# Reading the interface of a minibinder against a bacterial nucleotidyl transferase domain

The starting design was a 79-residue, three-helix minibinder that lay with its first helix across a bacterial polymerase nucleotidyl transferase domain-containing protein. All structures here were predicted, and every verdict on binding was calculated from them rather than measured.

Target sequence: MLTSGEILTFLRNNKLTLKNKYFVTEIGLFGSFARDEQNENSDIDFLVIFEPDTPDLYSVEKELKEYLKNHFNREVDISAKKWINPVFKPLILKEAVYA

Starting binder: DSPEEEAREYRRRNQRRLVSKTYRRLARENPGEAAEIIERYKRKLEEGDFESEEERELYEMMYTLALRLAIRVAREEAQ

Backbone model:
């Protein structure tokens, strides 16, 4: 079964691609994988910081989502840290694990 | 659409997705904290001290979604 350790290892090994192709400066996990509560059907929740002024962020997120989905062969969600609502942000940051 | 409008729609969609997943889990596992979240949104909306109409609309959407999810979770737990 896929683990947070395996995901983080992939992210660390591919930081140049994430930066150069997808404008990612930091990336981590939250949700079930960050808590080690995942199952065979769990989505992977990525917490992402993009380079400032990334153009067409909607398209960039979509491409990043497909890249990660194709590698891990399961649903993924991309959440940009900058845009997380302040009421929810502490909940997410408390459990986040970064690559 | 302008770059600003695209960013706005991305943010709204991202927040809706995040709230749906996060709040639903919180409501099941920590009902007291989930209730606090709803009270924070309610207080923010009552104060009306928003920097823009866009900000107010986002908080209203988040409150409505969280409240609807809390009711749904409560119904599921009652069965």
């Amino acid at each position: 079964m896929l683990t947070s350790g395996e995901i983080l290892t992939f992210l660390r090994n591919n930081k140049l691609t994430l930066k150069n192709k997808y404008f990612v400066t930091e990336i981590g996990l939250f949700g079930s994988f960050a808590r080690d509560e995942q199952n065979e059907n769990s989505d992977i929740d990525f917490l992402v910081i993009f380079e400032p002024d990334t153009p067409d962020l909607y398209s960039v997120e979509k491409e990043l989502k497909e890249y990660l989905k194709n590698h891990f062969n399961r649903e993924v969600d991309i959440s940009a840290k900058k845009w997380i609502n302040p009421v929810f942000k502490p909940l997410i940051l408390k459990e986040a694990v970064y690559a | 659409d302008s770059p600003e409008e695209e960013a706005r729609e991305y943010r709204r969609r991202n927040q809706r997705r995040l709230v749906s997943k996060t709040y639903r889990r919180l409501a099941r596992e920590n009902p007291g904290e989930a209730a606090e979240i709803i009270e924070r949104y309610k207080r923010k909306l009552e104060e009306g001290d928003f920097e823009s109409e866009e900000e107010r609309e986002l908080y209203e959407m988040m409150y409505t979604l969280a409240l609807r999810l809390a009711i749904r979770v409560a119904r599921e737990e009652a069965q």

Along binder helix 1, Y10 rested against target L57, Y58 and E61, and Q15 hydrogen-bonded to the backbone of target W83 and N85. Binder R17 and K21 formed salt bridges with an acidic patch around target D77, while binder L18, V19, T22 and Y23 covered a hydrophobic surface made of target F30, I84, F88 and I92. From helix 2, I37, R40 and Y41 met the target loop around V87.

Every substitution below was in the binder. Each variant was built on, and compared with, the best design so far, called the reference.

## 1. E6L

E6L left the modelled interface about as good as before and was not kept. Neither glutamate nor leucine made steady contact with the target from this early position in helix 1. Elsewhere, binder Y10 lost its hydrogen bond to target E61 and binder R17 came near the like-charged target K65, with no evident net cost.

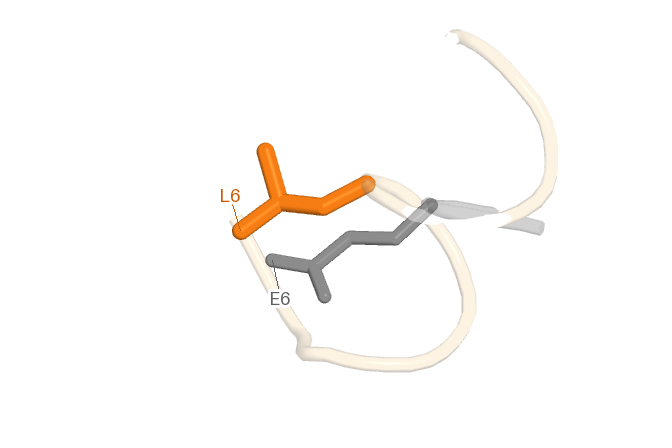
E6L, with the old binder laid onto the new pose; close-ups show the old side chain in gray, the new in orange and target residues in blue, though none is near enough here. Each close-up shows one of several predicted models, with close polar atoms joined by dashes; the discussion ignores those that don't recur across predictions.

## 2. R25E

R25E was disfavored by the calculation. On helix 1, R25 had leaned against target R35 despite their shared positive charge, so a reversal might look attractive, yet the variant could not be placed reliably. Target E37 and E95 were also nearby, and glutamate may have traded one repulsion for another while giving up arginine's packing.

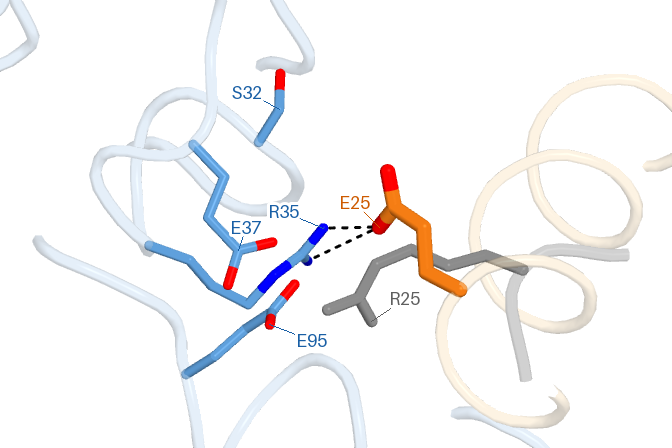
R25E beside target S32, R35, E37 and E95.

## 3. E33A

With E33A, the modelled interface deteriorated. E33, on helix 2, had only grazed target L91 and K94, but with alanine the binding arrangement became uncertain. Such light contacts do not explain the loss. The starting design remained the reference.

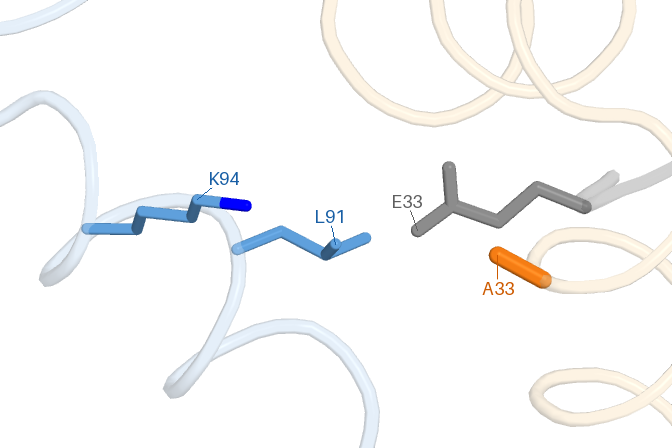
E33A with target L91 and K94.

## 4. V19L

V19L was expected to enhance affinity greatly, and it became the reference. Both side chains reached from helix 1 to the ring of target F88. Around them, binder T22 gained contact with target I92 and binder E33 formed a salt bridge with target K94, while binder I37 and Y41 came away from F88. Leucine's longer reach probably let the binder settle more comfortably against this target helix.

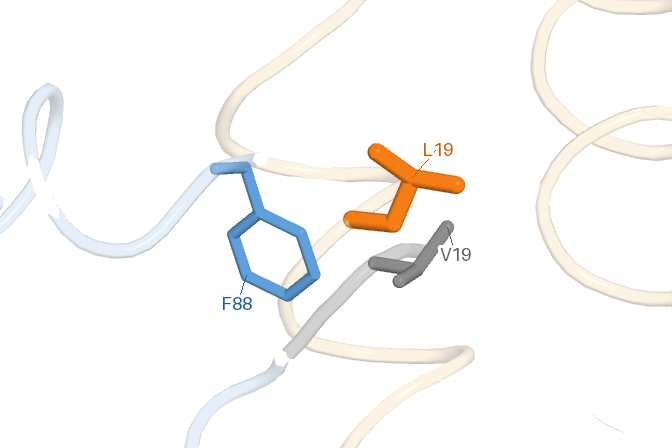
V19L next to target F88.

## 5. L19A/L58M

The calculation strongly disfavored L19A/L58M, and no dependable complex emerged. L19 had lain against target F88, whereas L58, on helix 3, had only brushed target N85. Cutting leucine back to a methyl group beside an aromatic ring seems the likelier cause, although neither substitution was tested alone.

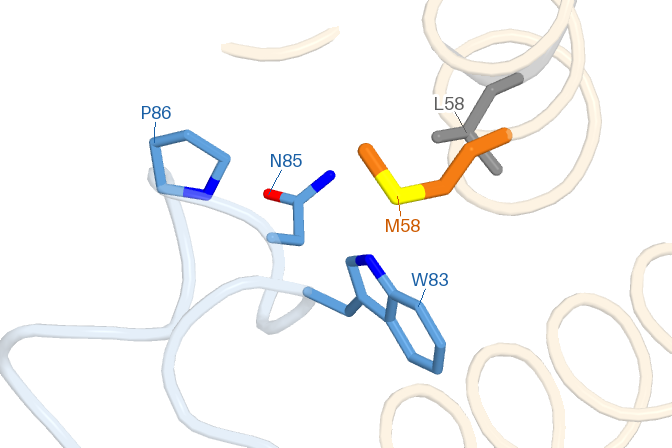
L58M near target W83, N85 and P86.

## 6. L18K

L18K was predicted to reduce affinity sharply. From the middle of helix 1, L18 had nestled among target F30, I84, F88 and I92, and with lysine there the binder had no convincing placement. Burying a charge among nonpolar groups means stripping away its water with little in return, which plausibly accounted for the loss.

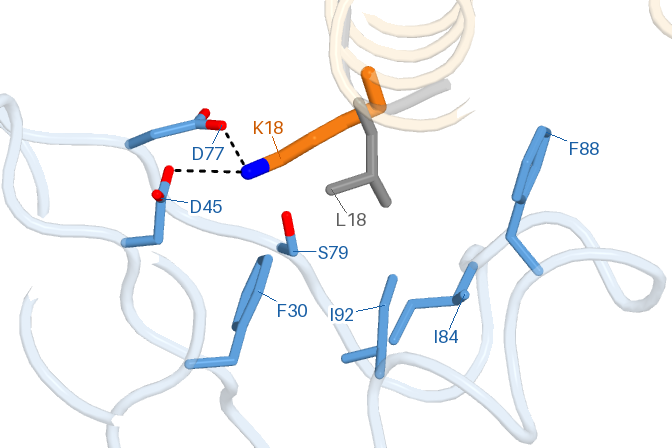
L18K among target F30, I84, F88 and I92, with D45, D77 and S79 also drawn.

## 7. L19I

The modelled interface deteriorated badly with L19I. Isoleucine still touched target F88, but binder T22 lost target I92 and binder I37 returned to F88, partly undoing the rearrangement seen with V19L. Isoleucine and valine both branch at the beta carbon, while leucine branches farther out. Since leucine and isoleucine are isomers, shape apparently mattered more here than size.

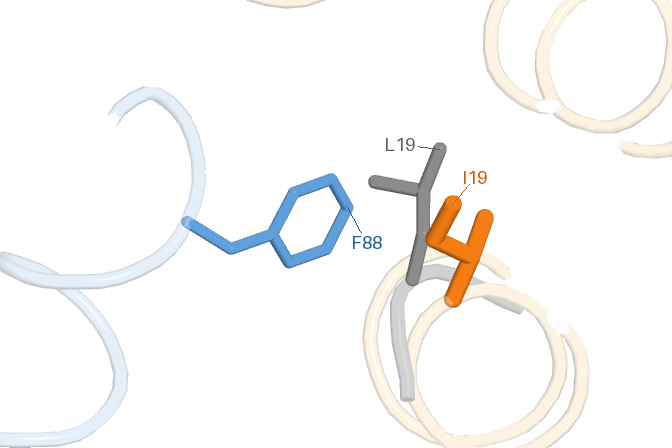
L19I next to target F88.

## 8. R40V/Y41R

R40V/Y41R was heavily disfavored by the calculation. Both original helix 2 residues had rested on target V87, and Y41 had also packed against and hydrogen-bonded to target N85. The variant gave no trustworthy pose. It may have lost its hold on that loop, but the blame could not be divided between the substitutions.

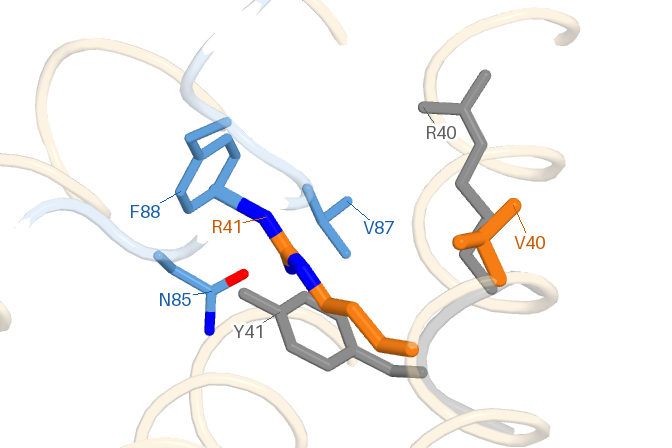
R40V and Y41R with target N85, V87 and F88.

## 9. L26F

Predicted affinity was essentially unchanged by L26F, so the reference kept leucine. Either side chain lay against target L91 from the far end of helix 1, and binder L18 exchanged a contact with target I92 for one with S79. The site seemed to have room for a ring without rewarding the extra bulk.

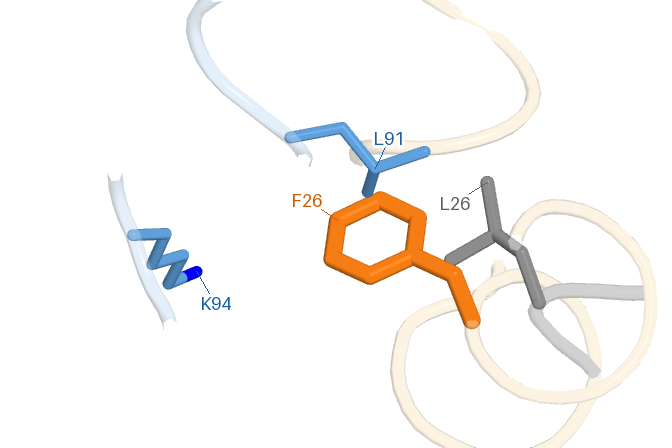
L26F beside target L91 and K94.

## 10. Y10S/Y41V

Y10S/Y41V was expected to reduce affinity substantially. In the reference, binder Y10 touched target Y58, and binder Y41 engaged target N85 and V87. With both rings replaced by small side chains, the binder's position was poorly defined. Lost aromatic surface at either site could have contributed, as could valine's lack of a hydrogen-bonding side chain.

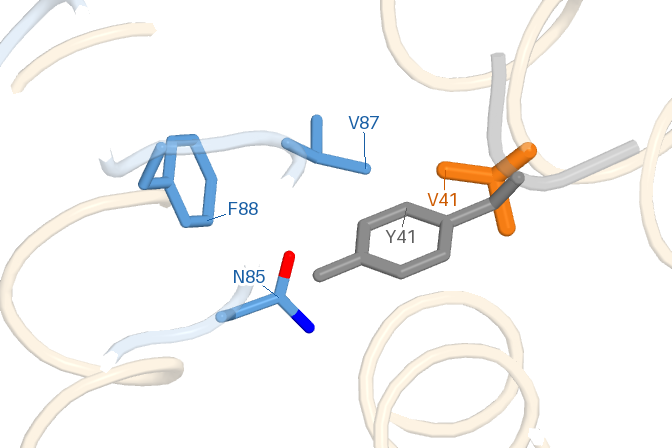
Y41V with target N85, V87 and F88.

## 11. Q15N

The modelled interface improved with Q15N, which joined V19L in the reference. Asparagine preserved the hydrogen bonds to the backbone of target W83 and N85, and it packed against I84 as well as N85, although binder L18 lost touch with target I92. Offering the same amide on a shorter, less flexible arm may have seated helix 1 more snugly against the loop.

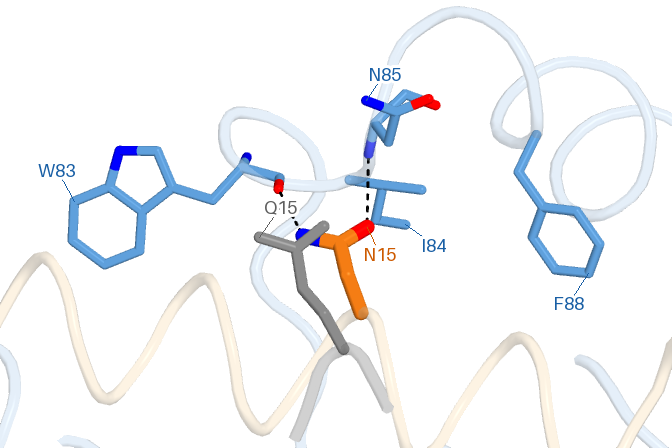
Q15N alongside target W83, I84, N85 and F88.

## 12. E6L

Tried on the updated reference, E6L again made no appreciable difference to the calculation and was left behind. This time leucine packed against target Y58, which glutamate had scarcely reached. An added hydrophobic contact at the edge of the interface was apparently worth little.

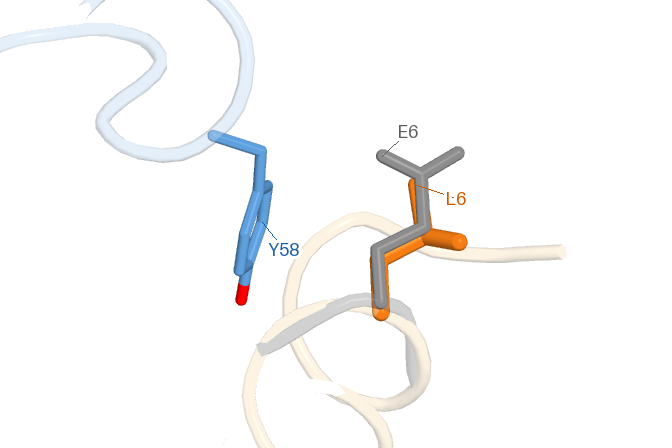
E6L beside target Y58.

## 13. R40W

R40W caused a severe deterioration of the modelled interface. Arginine had lain against target V87, and the tryptophan variant could not be positioned with confidence. A flexible arginine can lend its aliphatic stem to a hydrophobic neighbor while keeping its tip in water. A broad, rigid indole may not have fitted beside this loop.

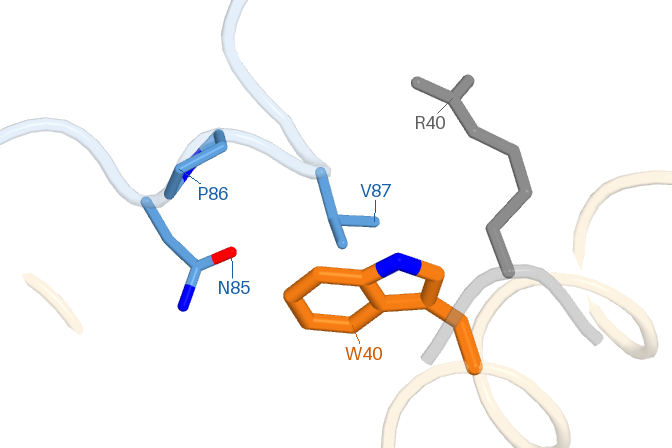
R40W at target N85, P86 and V87.

## 14. I37A

A large drop in affinity was predicted for I37A. I37 had supplied another hydrophobic contact from helix 2 to target V87, and no reliable binding mode remained without it. Alanine probably left a gap there, though it might also have loosened the packing between the binder's own helices.

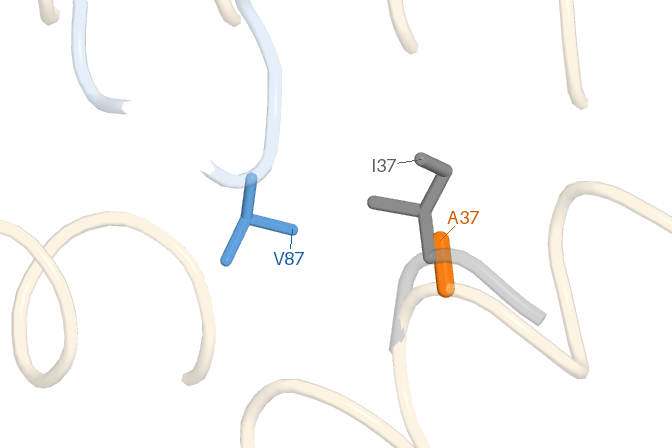
I37A and target V87, with the variant laid onto the earlier design's pose.

## 15. R25E/L58N

The calculation disfavored R25E/L58N. By now binder R25 had a salt bridge to target E95 in addition to its packing against R35. Glutamate lost both and sat near the negative charge of target E37. On helix 3, N58 gained a hydrogen bond to target N85, which did not rescue the pair. R25E had already been disfavored alone, making it the more plausible culprit.

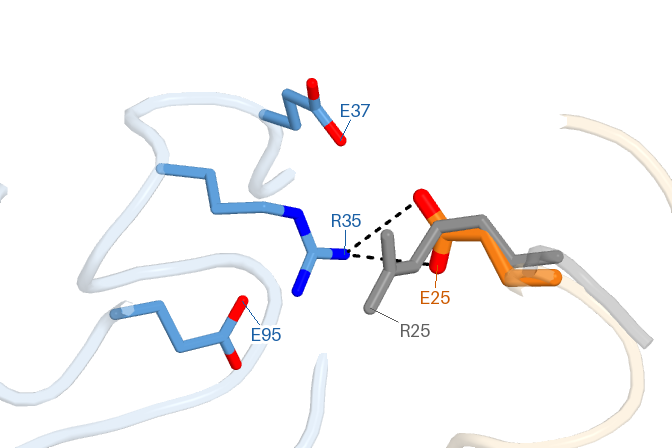
R25E among target R35, E37 and E95.

## 16. E6M/E33K

E6M/E33K was neither favored nor disfavored by the calculation, and the reference stood. Methionine made fuller contact with target Y58 than glutamate had. Lysine at 33 gave up the salt bridge to target K94 but lay against L91, while binder L18 lost contact with target F88. The salt bridge therefore looked dispensable, although gains and losses could have cancelled.

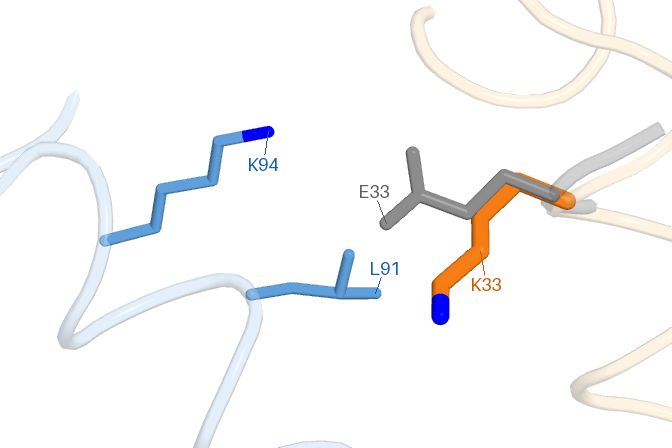
E33K with target L91 and K94.

## 17. Y41M

Y41M was expected to reduce affinity. Methionine kept the contact with target V87 but lost tyrosine's packing and hydrogen bond with N85. Binder Y59 picked up a hydrogen bond to N85, while binder R40 slipped off V87. Tyrosine seemed to suit this loop because it offered both a ring for packing and a hydroxyl for the polar asparagine.

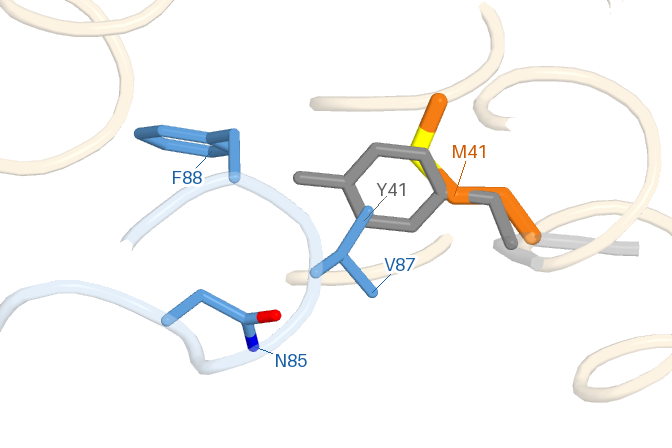
Y41M facing target N85, V87 and F88.

## 18. N14F/N15Q

With N14F/N15Q, the modelled interface deteriorated markedly. N14, on helix 1, had only skimmed the target strand from I78 to A80, whereas phenylalanine pressed against target S79, W83 and I84. Binder L18 and Y23 also gained contacts, with target I92 and F88 respectively. However, the restored Q15 held only the backbone hydrogen bond to W83, losing the bond to N85 and the packing on I84 and N85. The reversal undid an earlier gain, and the ring may also have crowded its neighbor, but N14F was never tested alone.

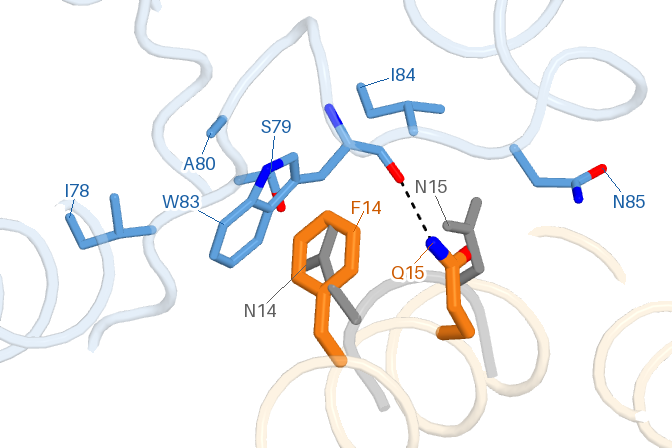
N14F and N15Q with target I78, S79, A80, W83, I84 and N85.

## 19. N14L/L26V

N14L/L26V was favored by the calculation, and both substitutions were kept. Leucine at 14 replaced asparagine's glancing contacts with packing against target S79 and W83, while valine at 26 maintained the contact with target L91. The new nonpolar surface against the tryptophan is an appealing explanation, but the gain can only be assigned to the pair.

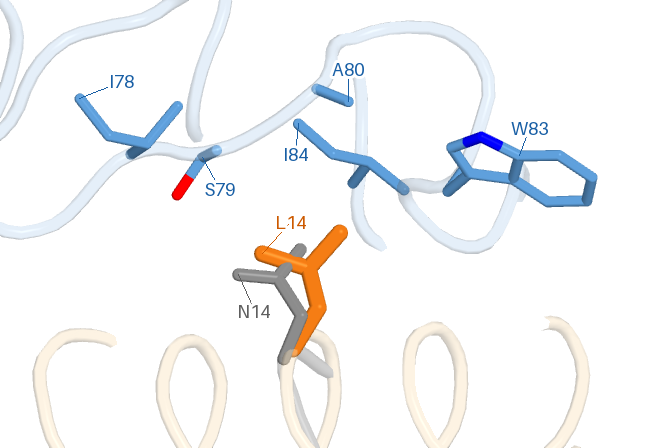
N14L beside target I78, S79, A80, W83 and I84.

## The final design and what the predictions favor

The best design carried N14L/Q15N/V19L/L26V. Its interface was modelled with confidence, and its predicted binding was far better than that of the starting design.

Final binder: DSPEEEAREYRRRLNRRLLSKTYRRVARENPGEAAEIIERYKRKLEEGDFESEEERELYEMMYTLALRLAIRVAREEAQ

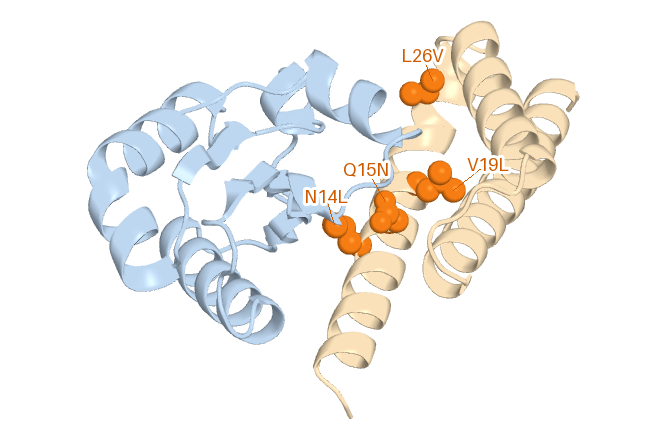
The final complex, with the target in pale blue, the binder in pale orange and the side chains that differ from the start as orange spheres.

Against this target, the predictions favor a helix with a well-shaped hydrophobic center. Binder L18 covers target F30, I84 and F88, and position 19 meets F88 much better as leucine than as valine or isoleucine. At binder position 15, they favor asparagine's short amide, bonded to the backbone of target W83 and N85. Leucine at 14 and valine at 26 are favored together.

On helix 2, the preferred residues are I37 for hydrophobic bulk (against target L91 in the final model), a flexible R40 beside target V87, and Y41 for packing and hydrogen bonding at target N85. Along helix 1, R25 pairs with target E95, and R17 and K21 complement the acidic patch of target D45 and D77, although those two binder positions were never varied.

The calculations argue against lysine at binder position 18, beta branching at 19, glutamate at 25, alanine at 33 or 37, tryptophan at 40 and replacing the tyrosine at 41. A hydrophobic residue at 6 or a larger one at 26 is expected to add little, so the fit around target W83 to F88 deserves attention first.